Target, transcription elongation factor GreA from candidate-phyla bacteria: MRLPKRQSHELRRDTSDEPIYLTPEGKRKLERDLLRLDTKERPEAIQDVSQAVQKGDLSENAEYQEARSRLSRIEARIHRIREKLTYAMIIKRPKSGQIDIGSVVTLSVNKSKKTYAIVGSQEVNAARGRISYVSPLGSALMGRKKGETVNVQTESGTVLYSIQDVK

Starting design, an 86-residue minibinder: GPLTKKEKKENEELAKSIISKQGPGLKKLSPLTRKNIKEMIKAVALKGKLTPKQIVDEVYEKAQPLFFPKEIKTIKKIFEKYLASQ

Co-folded model of the target and the binder:
């Protein structure tokens, strides 16, 4: 059944269909996490399961059940990281001065300056200035250059940003 | 001016209190958005001597261009419930 009377459903598609994008730093972090999981955490969890098996009845042993649950979570995380590393598109620094995924943009708003890195949804950290390329601000910035202005609609009104620098 | 070590510790505790009192409401957000909002509360709390209301109001204003409108509506509702309960 389809109900496309209004555009409200189209606003949500940006998050559900987004390709996985990683910065080079994000890729290196996942590679380090994978190495740690593969060489340290998984072997330790396997050993914990083995020790719990040696101690007695597997079906009623809380230590065994906890160890198996931990191992399962580690293996699921390894699987997810491998998928991200296999299928992610690696963001490169823009060449043209146009804002793109991977750009670091300095903006002026109300005489204050703010610096944002444009990233994929997997690497968003608003407190550290990493914003999604599909967020209201991120999408308004895509393709723009130093010296341009953009308007962003918010619940409190329209906010005007001036692009001071693009790196 | 910059916060003293004592003031910084007090503001960190205030941020923790605000976060804990929002409890179940924050679980309506995705794990990543929830983490981002918690980090914003902490960052705003460290700017100076702000009341809990001033902190959540500033987080709400700063979040608006950075998250999808549906997420912002959820955040607003969470913050309004928190403030009404204080």
């Amino acid at each position: 059944m389809r109900l496309p009377k209004r555009q409200s459903h189209e606003l949500r598609r940006d998050t559900s269909d987004e390709p996985i994008y990683l910065t080079p730093e994000g890729k290196r972090k996942l590679e380090r996490d994978l190495l740690r999981l593969d060489t340290k955490e998984r072997p330790e969890a396997i050993q914990d399961v083995s020790q719990a098996v040696q101690k007695g009845d597997l079906s009623e042993n809380a230590e065994y059940q906890e160890a198996r649950s931990r191992l399962s979570r580690i293996e699921a995380r390894i699987h997810r990281i491998r998928e991200k590393l296999t299928y992610a598109m690696i963001i490169k620094r823009p060449k043209s001065g146009q804002i793109d995924i991977g750009s670091v943009v300095t903006l002026s708003v109300n005489k204050s300056k703010k610096t944002y890195a444009i990233v994929g949804s997997q690497e968003v950290n608003a407190a550290r200035g990493r914003i999604s390329y599909v967020s209201p601000l991120g999408s308004a910035l895509m393709g723009r250059k130093k010296g341009e202005t953009v308007n962003v609609q918010t619940e409190s009104g329209t906010v005007l940003y001036s692009i001071q620098d693009v790196k | 001016g910059p916060l003293t070590k004592k003031e910084k510790k007090e503001n960190e505790e205030l941020a923790k209190s605000i976060i804990s009192k929002q409890g179940p409401g924050l679980k309506k957000l995705s794990p990543l958005t929830r983490k981002n909002i918690k980090e914003m509360i902490k960052a705003v709390a460290l700017k100076g001597k702000l009341t809990p209301k001033q902190i959540v109001d500033e987080v709400y204003e700063k979040a608006q261009p950075l998250f999808f409108p549906k997420e912002i509506k959820t955040i607003k509702k969470i913050f309004e419930k928190y403030l009404a309960s204080q």

The site combines exposed loops with a hydrophobic patch. Binder helix 2 brings Asn36 and Met40 to the target loop from Val124 to Ala127. On binder helix 3, Leu66 rests against the target's Tyr116, Ile131 and Leu137, while Gln64 meets the target loop from Thr154 to Ser156. All structures and binding effects here are computed rather than measured, and may be mistaken.

## Round 1

The binder edits are Leu32→Glu + Phe68→Pro. Leu32, in helix 2, grazes target Ser121 and Val124, and the loop residue Phe68 lies against target Asp14 and Val134.

Computed binding goes down, so the starting design remains the baseline. Glu32 keeps the faint contacts, Pro68 has no lasting partner, and binder Leu66 loses target Tyr116. Reduced packing may be the cost, though neither edit is isolated.

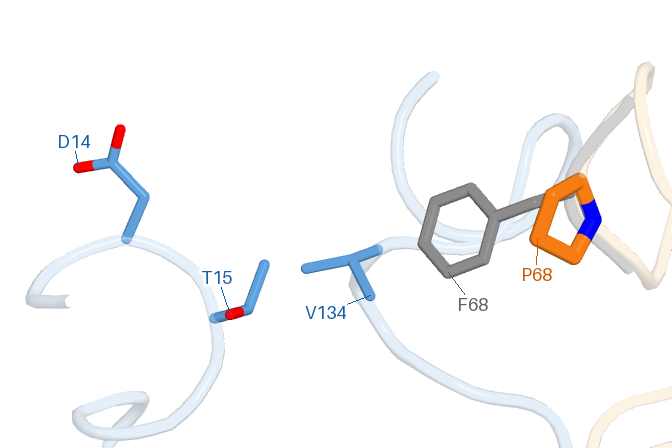
Phe68→Pro, with the old side chain gray, the new one orange, and target Asp14, Thr15 and Val134 blue. Only one of the repeated predictions is pictured each time, with dashes for its possible hydrogen bonds; some don't hold up in repeat predictions, and the text doesn't count them.

## Round 2

Next comes Met40→Leu + Lys62→Leu. Met40 sits against target Ala126 and Ala127, and Lys62, in helix 3, is close to target Lys114.

The pair ranks better and becomes the baseline. Leu40 covers the same alanines, and Leu62 only brushes Lys114. Removing repulsion between the lysines is a plausible reason, but leucine may also suit the small nonpolar surface opposite position 40.

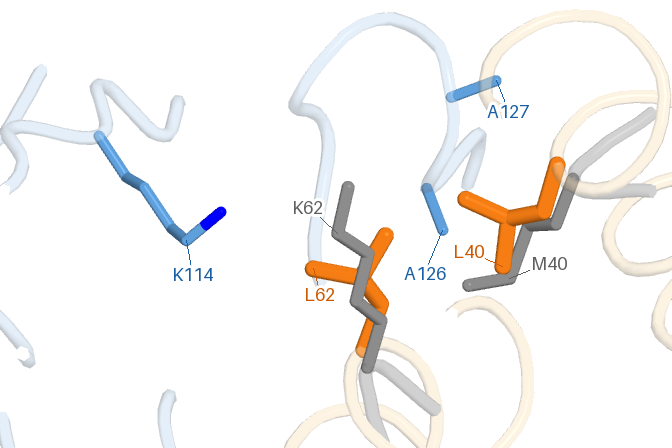
Met40→Leu + Lys62→Leu beside target Lys114, Ala126 and Ala127.

## Round 3

This round tries Leu32→Asn + Gln64→Asn. Leu32 is peripheral, whereas Gln64 lies along target Thr154 and Glu155, hydrogen bonding to the backbone of Glu155 and Ser156 and to the Ser156 hydroxyl.

The result is a predicted loss. Asn32 stays peripheral. Asn64 bonds to Thr154, Ser156 and the Glu155 backbone but misses the Ser156 backbone, suggesting that the shorter amide lacks the necessary reach.

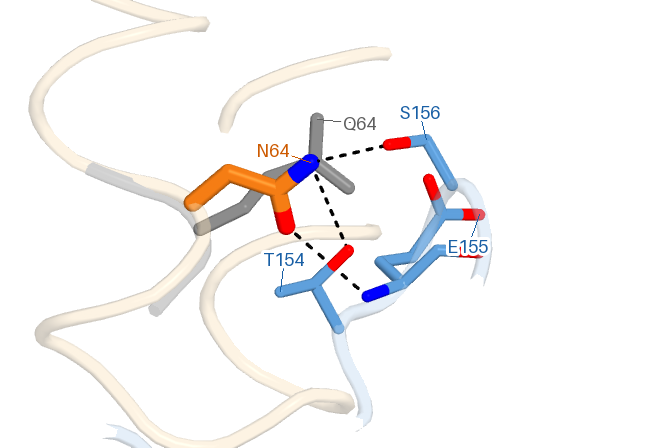
Gln64→Asn with target Thr154, Glu155 and Ser156.

## Round 4

The edits are Leu32→Glu + Glu80→Lys. Leu32 skims target Ser121 and Val124, and Glu80, in helix 4, has no regular target partner.

The ranking is essentially unchanged, and the baseline stands. Neither new side chain holds a contact, although binder Glu39 gains a hydrogen bond to target Asn125. Both edited positions seem to contribute little here.

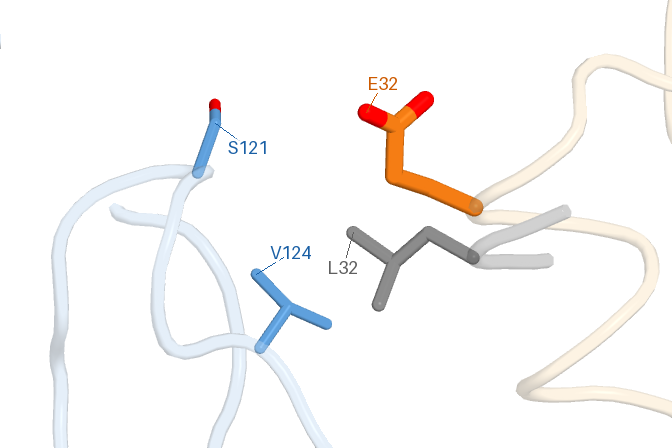
Leu32→Glu near target Ser121 and Val124.

## Round 5

Ala43→Leu + Gln64→His alters a helix 2 residue just touching target Ala127 and the glutamine bonded to target Glu155 and Ser156.

Computed binding drops sharply. The binder can no longer be placed reliably, so there are no new contacts to read. Leucine might crowd Ala127, or the rigid histidine ring might fail to reproduce glutamine's hydrogen bonds.

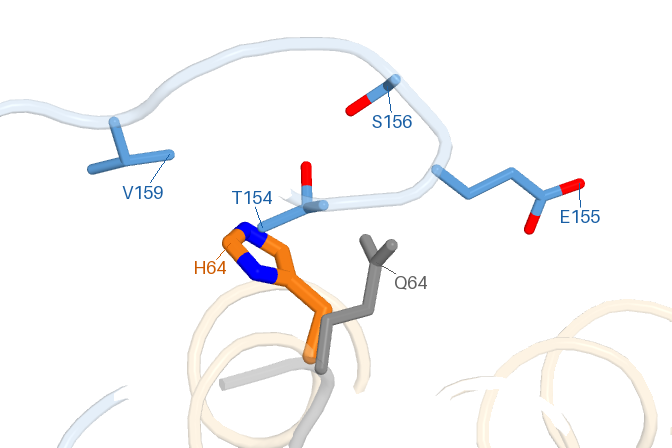
Gln64→His with target Thr154, Glu155, Ser156 and Val159.

## Round 6

Here the pair is Gln22→Leu + Phe68→Pro. Gln22, in helix 1, makes no persistent target contact, and Phe68 now leans on target Val134.

The variant scores about level with the baseline and is not kept. Neither Leu22 nor Pro68 engages the target, so the Phe68 contact looks dispensable. Each round 1 edit has now appeared in a neutral pair. Their earlier loss may reflect the combination or the different baseline.

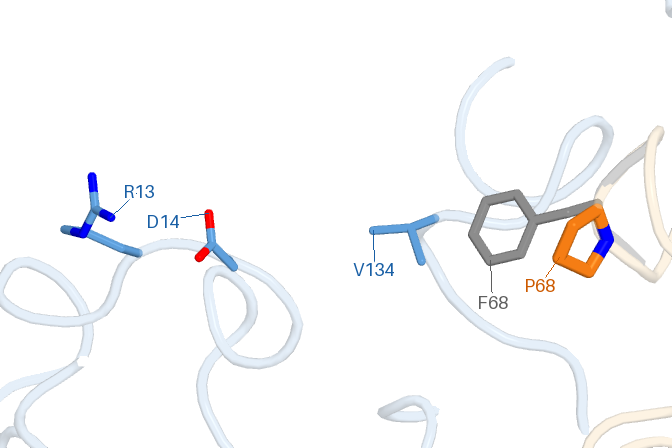
Phe68→Pro near target Arg13, Asp14 and Val134.

## Round 7

Pro65→Thr + Leu66→Tyr changes neighbours in helix 3. Pro65 shares a backbone hydrogen bond with target Leu137, and Leu66 occupies the hydrophobic patch.

This design is predicted to bind more weakly. Thr65 keeps the backbone bond and touches target Val152. Tyr66 hydrogen bonds to target Tyr116 and meets Ala126 and Ile131, but leaves Leu137. Binder Leu32, Glu39 and Tyr60 gain contacts, while Gln64 loses its bonds to target Ser156. The additions apparently do not compensate for what is displaced.

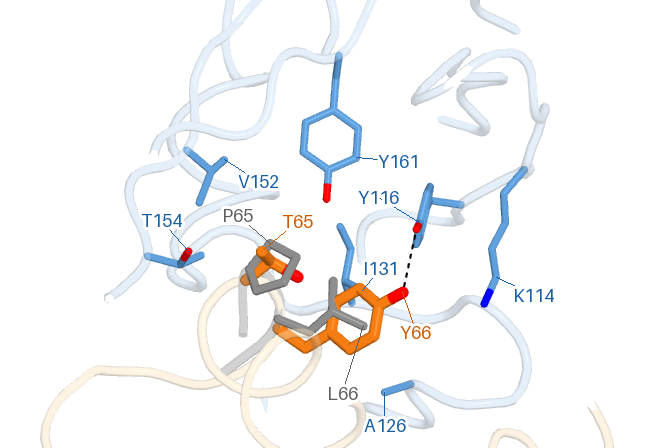
Pro65→Thr + Leu66→Tyr among target residues including Tyr116, Ala126, Ile131 and Val152.

## Round 8

The edits are Leu62→Met + Gln64→Val. Leu62 lightly touches target Lys114, and Gln64 hydrogen bonds to target Glu155 and Ser156.

The variant ranks worse. Met62 has no stable contact, and binder Leu66 adds one with target Ala126. Val64 still touches target Thr154, but its side chain cannot hydrogen bond, which probably explains the decline.

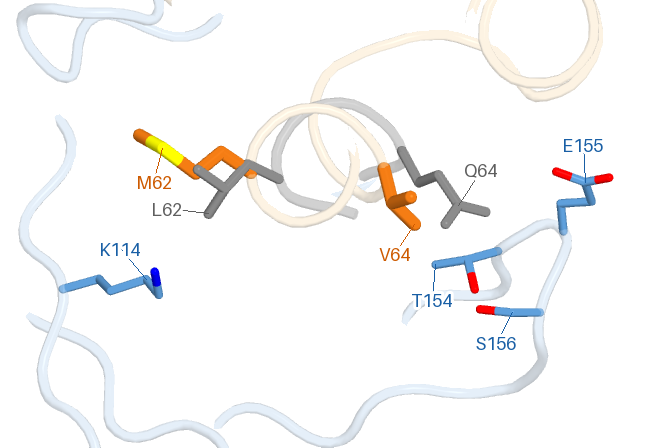
Leu62→Met + Gln64→Val with target Lys114, Thr154, Glu155 and Ser156.

## Round 9

Lys73→Arg + Ile75→Leu falls in helix 4. Lys73 rests against target Glu155, and Ile75 has no consistent target contact.

Computed binding goes up, and both edits enter the baseline. Arg73 stays against Glu155 and adds a salt bridge, while Leu75 remains off the interface. Arginine's broad guanidinium group likely pairs more readily with the carboxylate, although an effect of Leu75 within the binder cannot be excluded.

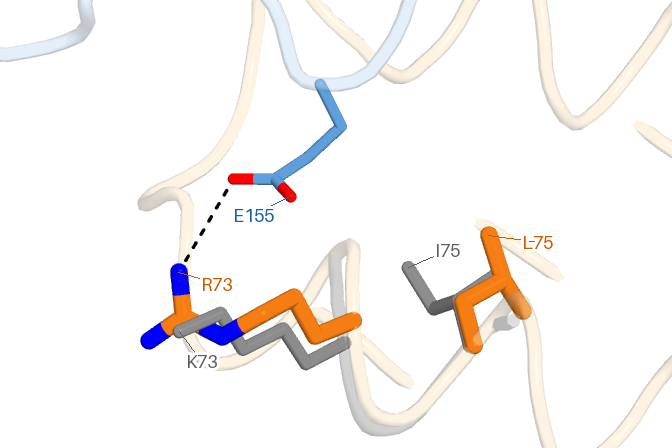
Lys73→Arg + Ile75→Leu with target Glu155.

## Round 10

Next is Asn36→Leu + Leu66→Ile. Asn36 hydrogen bonds to the backbone of target Ala126, and Leu66 contacts target Tyr116, Ile131 and Leu137.

The predicted loss is large, and no dependable binding arrangement emerges. Leu36 has no polar side-chain group to offer the target backbone, and isoleucine's earlier branch may fit the patch poorly. Either could be responsible.

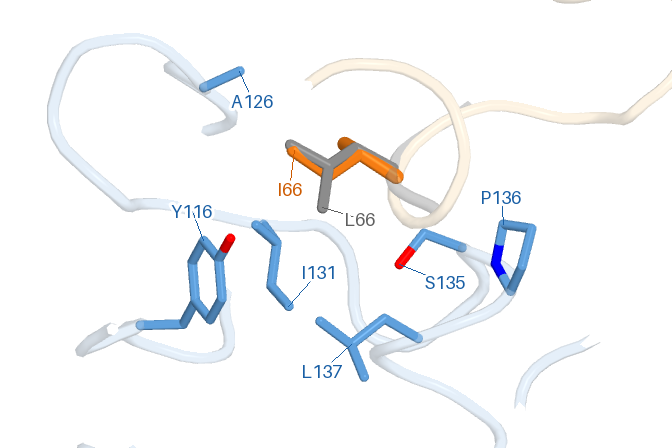
Leu66→Ile overlaid on the baseline pose, with target residues including Tyr116, Ile131 and Leu137.

## Round 11

This round combines Gln64→Asn + Pro69→Val. In the current baseline, Gln64 bonds to target Thr154, Glu155 and Ser156, and Pro69, in helix 4, grazes Glu155.

It scores below the baseline. Asn64 again misses the Ser156 backbone and also loses the Thr154 hydrogen bond. Val69 settles against Glu155, which gains bonds from binder Tyr60 and Lys76 but loses its salt bridge with Arg73. The echo of round 3 points toward side-chain length at position 64.

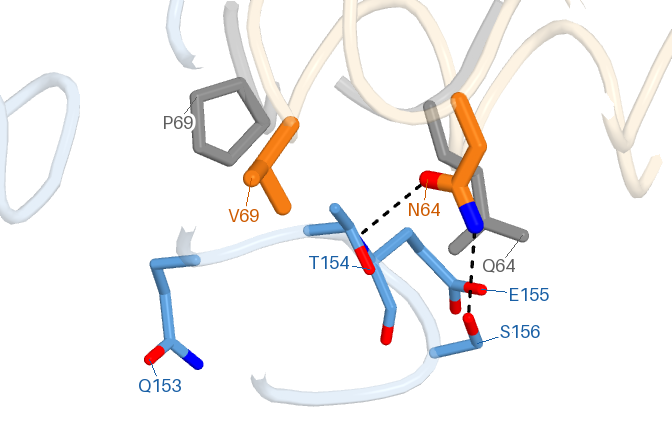
Gln64→Asn + Pro69→Val beside target Gln153 through Ser156.

## Round 12

Asn36→Phe + Leu62→Ala replaces the amide bonded to target Ala126 and the leucine brushing target Lys114.

The design ranks far worse, and its position on the target is uncertain. Since Leu62 contributes little contact, the likelier cause is a bulky ring replacing the hydrogen-bonding group at 36.

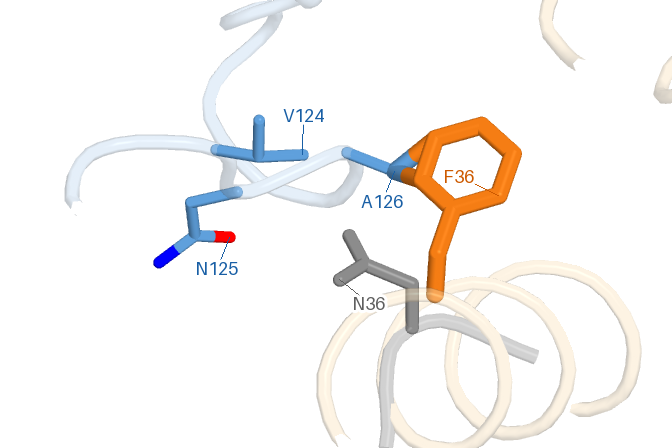
Asn36→Phe with target Val124, Asn125 and Ala126.

## Round 13

The edits are Gln64→Asn + Pro65→Ile. Gln64 holds the target's Thr154 to Ser156 loop, and the Pro65 backbone bonds to target Leu137.

Computed binding falls steeply. Ile65 retains that bond and reaches target Val152, but Asn64 touches Thr154 without hydrogen bonding. Binder Leu66 trades target Leu137 for Ala126, and binder Ile72 and Arg73 leave target Glu155. Despite new bonds from binder Tyr60 and Glu61, the pair appears to unseat the central contacts.

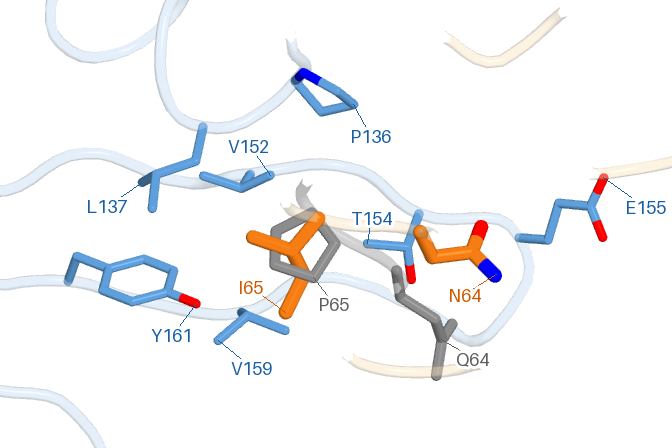
Gln64→Asn + Pro65→Ile among target residues including Leu137, Val152, Thr154 and Glu155.

## Round 14

Asn36→Phe + Phe67→Arg changes binder residues that share target Ala126. Asn36 bonds to its backbone, and Phe67, in a loop, lies against it.

The variant is predicted to bind much more weakly, with no trustworthy placement. Arginine may be a poor partner for a nonpolar alanine. Every replacement of Asn36 so far accompanies a large loss, which implicates that position without isolating it.

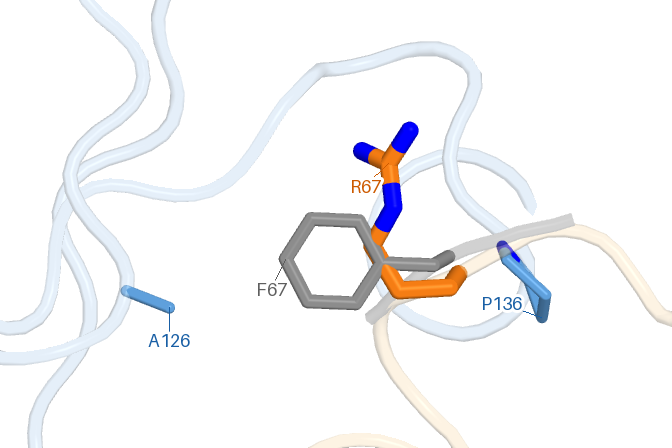
Phe67→Arg overlaid on the baseline pose, beside target Ala126 and Pro136.

## Round 15

Here the pair is Leu40→Val + Leu66→Tyr. Leu40 covers target Ala126 and Ala127, and Leu66 sits on the hydrophobic patch.

The outcome is a predicted loss. Val40 still meets both alanines. Tyr66 keeps target Tyr116 and Ile131, spreads onto Gly129 and Arg130, and bonds to the Ala126 backbone, while binder Asn36, Glu61 and Gln64 gain contacts. As in round 7, however, tyrosine gives up Leu137, suggesting that fit to this patch matters more than wider coverage.

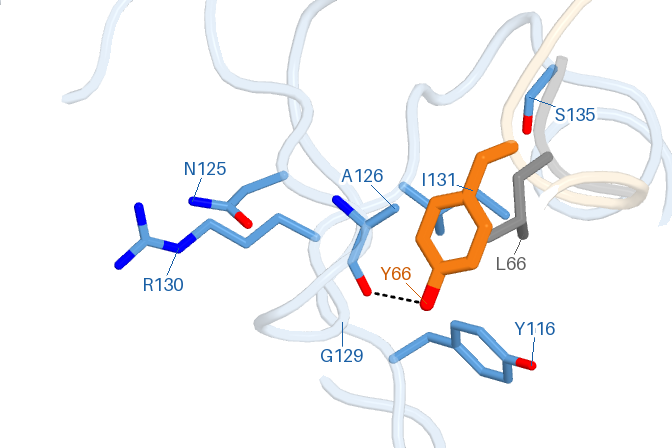
Leu66→Tyr with target residues including Tyr116, Ala126, Gly129, Arg130 and Ile131.

## Round 16

The edits are Lys42→Arg + Gln64→Lys. Lys42, in helix 2, has no lasting target partner, and Gln64 bonds to side chains and backbone in the target's Thr154 to Ser156 loop.

The pair ranks worse. Arg42 stays unengaged. Lys64 touches Thr154 and bonds to the Ser156 hydroxyl but loses the backbone bonds, so length without the amide seems insufficient.

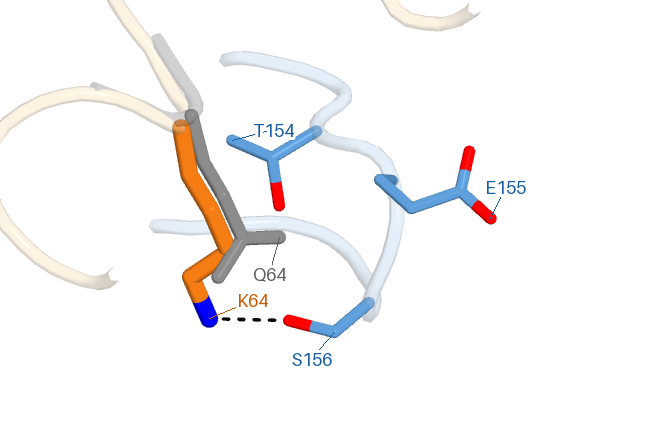
Gln64→Lys with target Thr154, Glu155 and Ser156.

## The resulting design

The best design carries Met40→Leu + Lys62→Leu from round 2 and Lys73→Arg + Ile75→Leu from round 9. It ranks far better than the start, and its interface is predicted with confidence.

Final sequence: GPLTKKEKKENEELAKSIISKQGPGLKKLSPLTRKNIKELIKAVALKGKLTPKQIVDEVYELAQPLFFPKEIRTLKKIFEKYLASQ

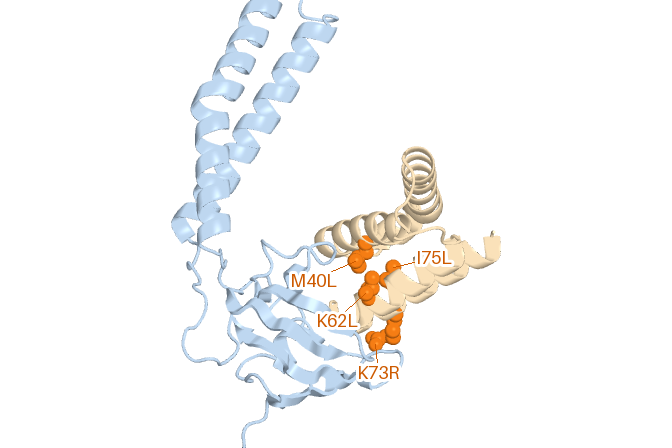
The final complex, with the target pale blue, the binder pale orange and the changed side chains as orange spheres.

## What GreA wants from a binder

The predictions favor amides that hydrogen bond to the target's loop backbones: binder Asn36 at Ala126, and binder Gln64 at Thr154 to Ser156. They also favor leucine at binder position 66, against target Tyr116, Ile131 and Leu137. Binder Pro65 supplies a backbone bond to Leu137, and the nonpolar Leu40 and Phe67 cover the target around Ala126. At the edges, the preferred design has an uncharged residue at 62, near target Lys114, and Ile72 and a salt-bridging Arg73 against target Glu155.

The predictions argue against hydrophobic replacements at 36, against Asn, His, Val or Lys at 64, and against Tyr or Ile at 66. Variants replacing Pro65 also rank lower. Because the edits come in pairs, each preference is an inference, strongest where it recurs. Across the rounds, keeping the central hydrogen bonds and hydrophobic fit serves computed binding better than adding contacts at their expense.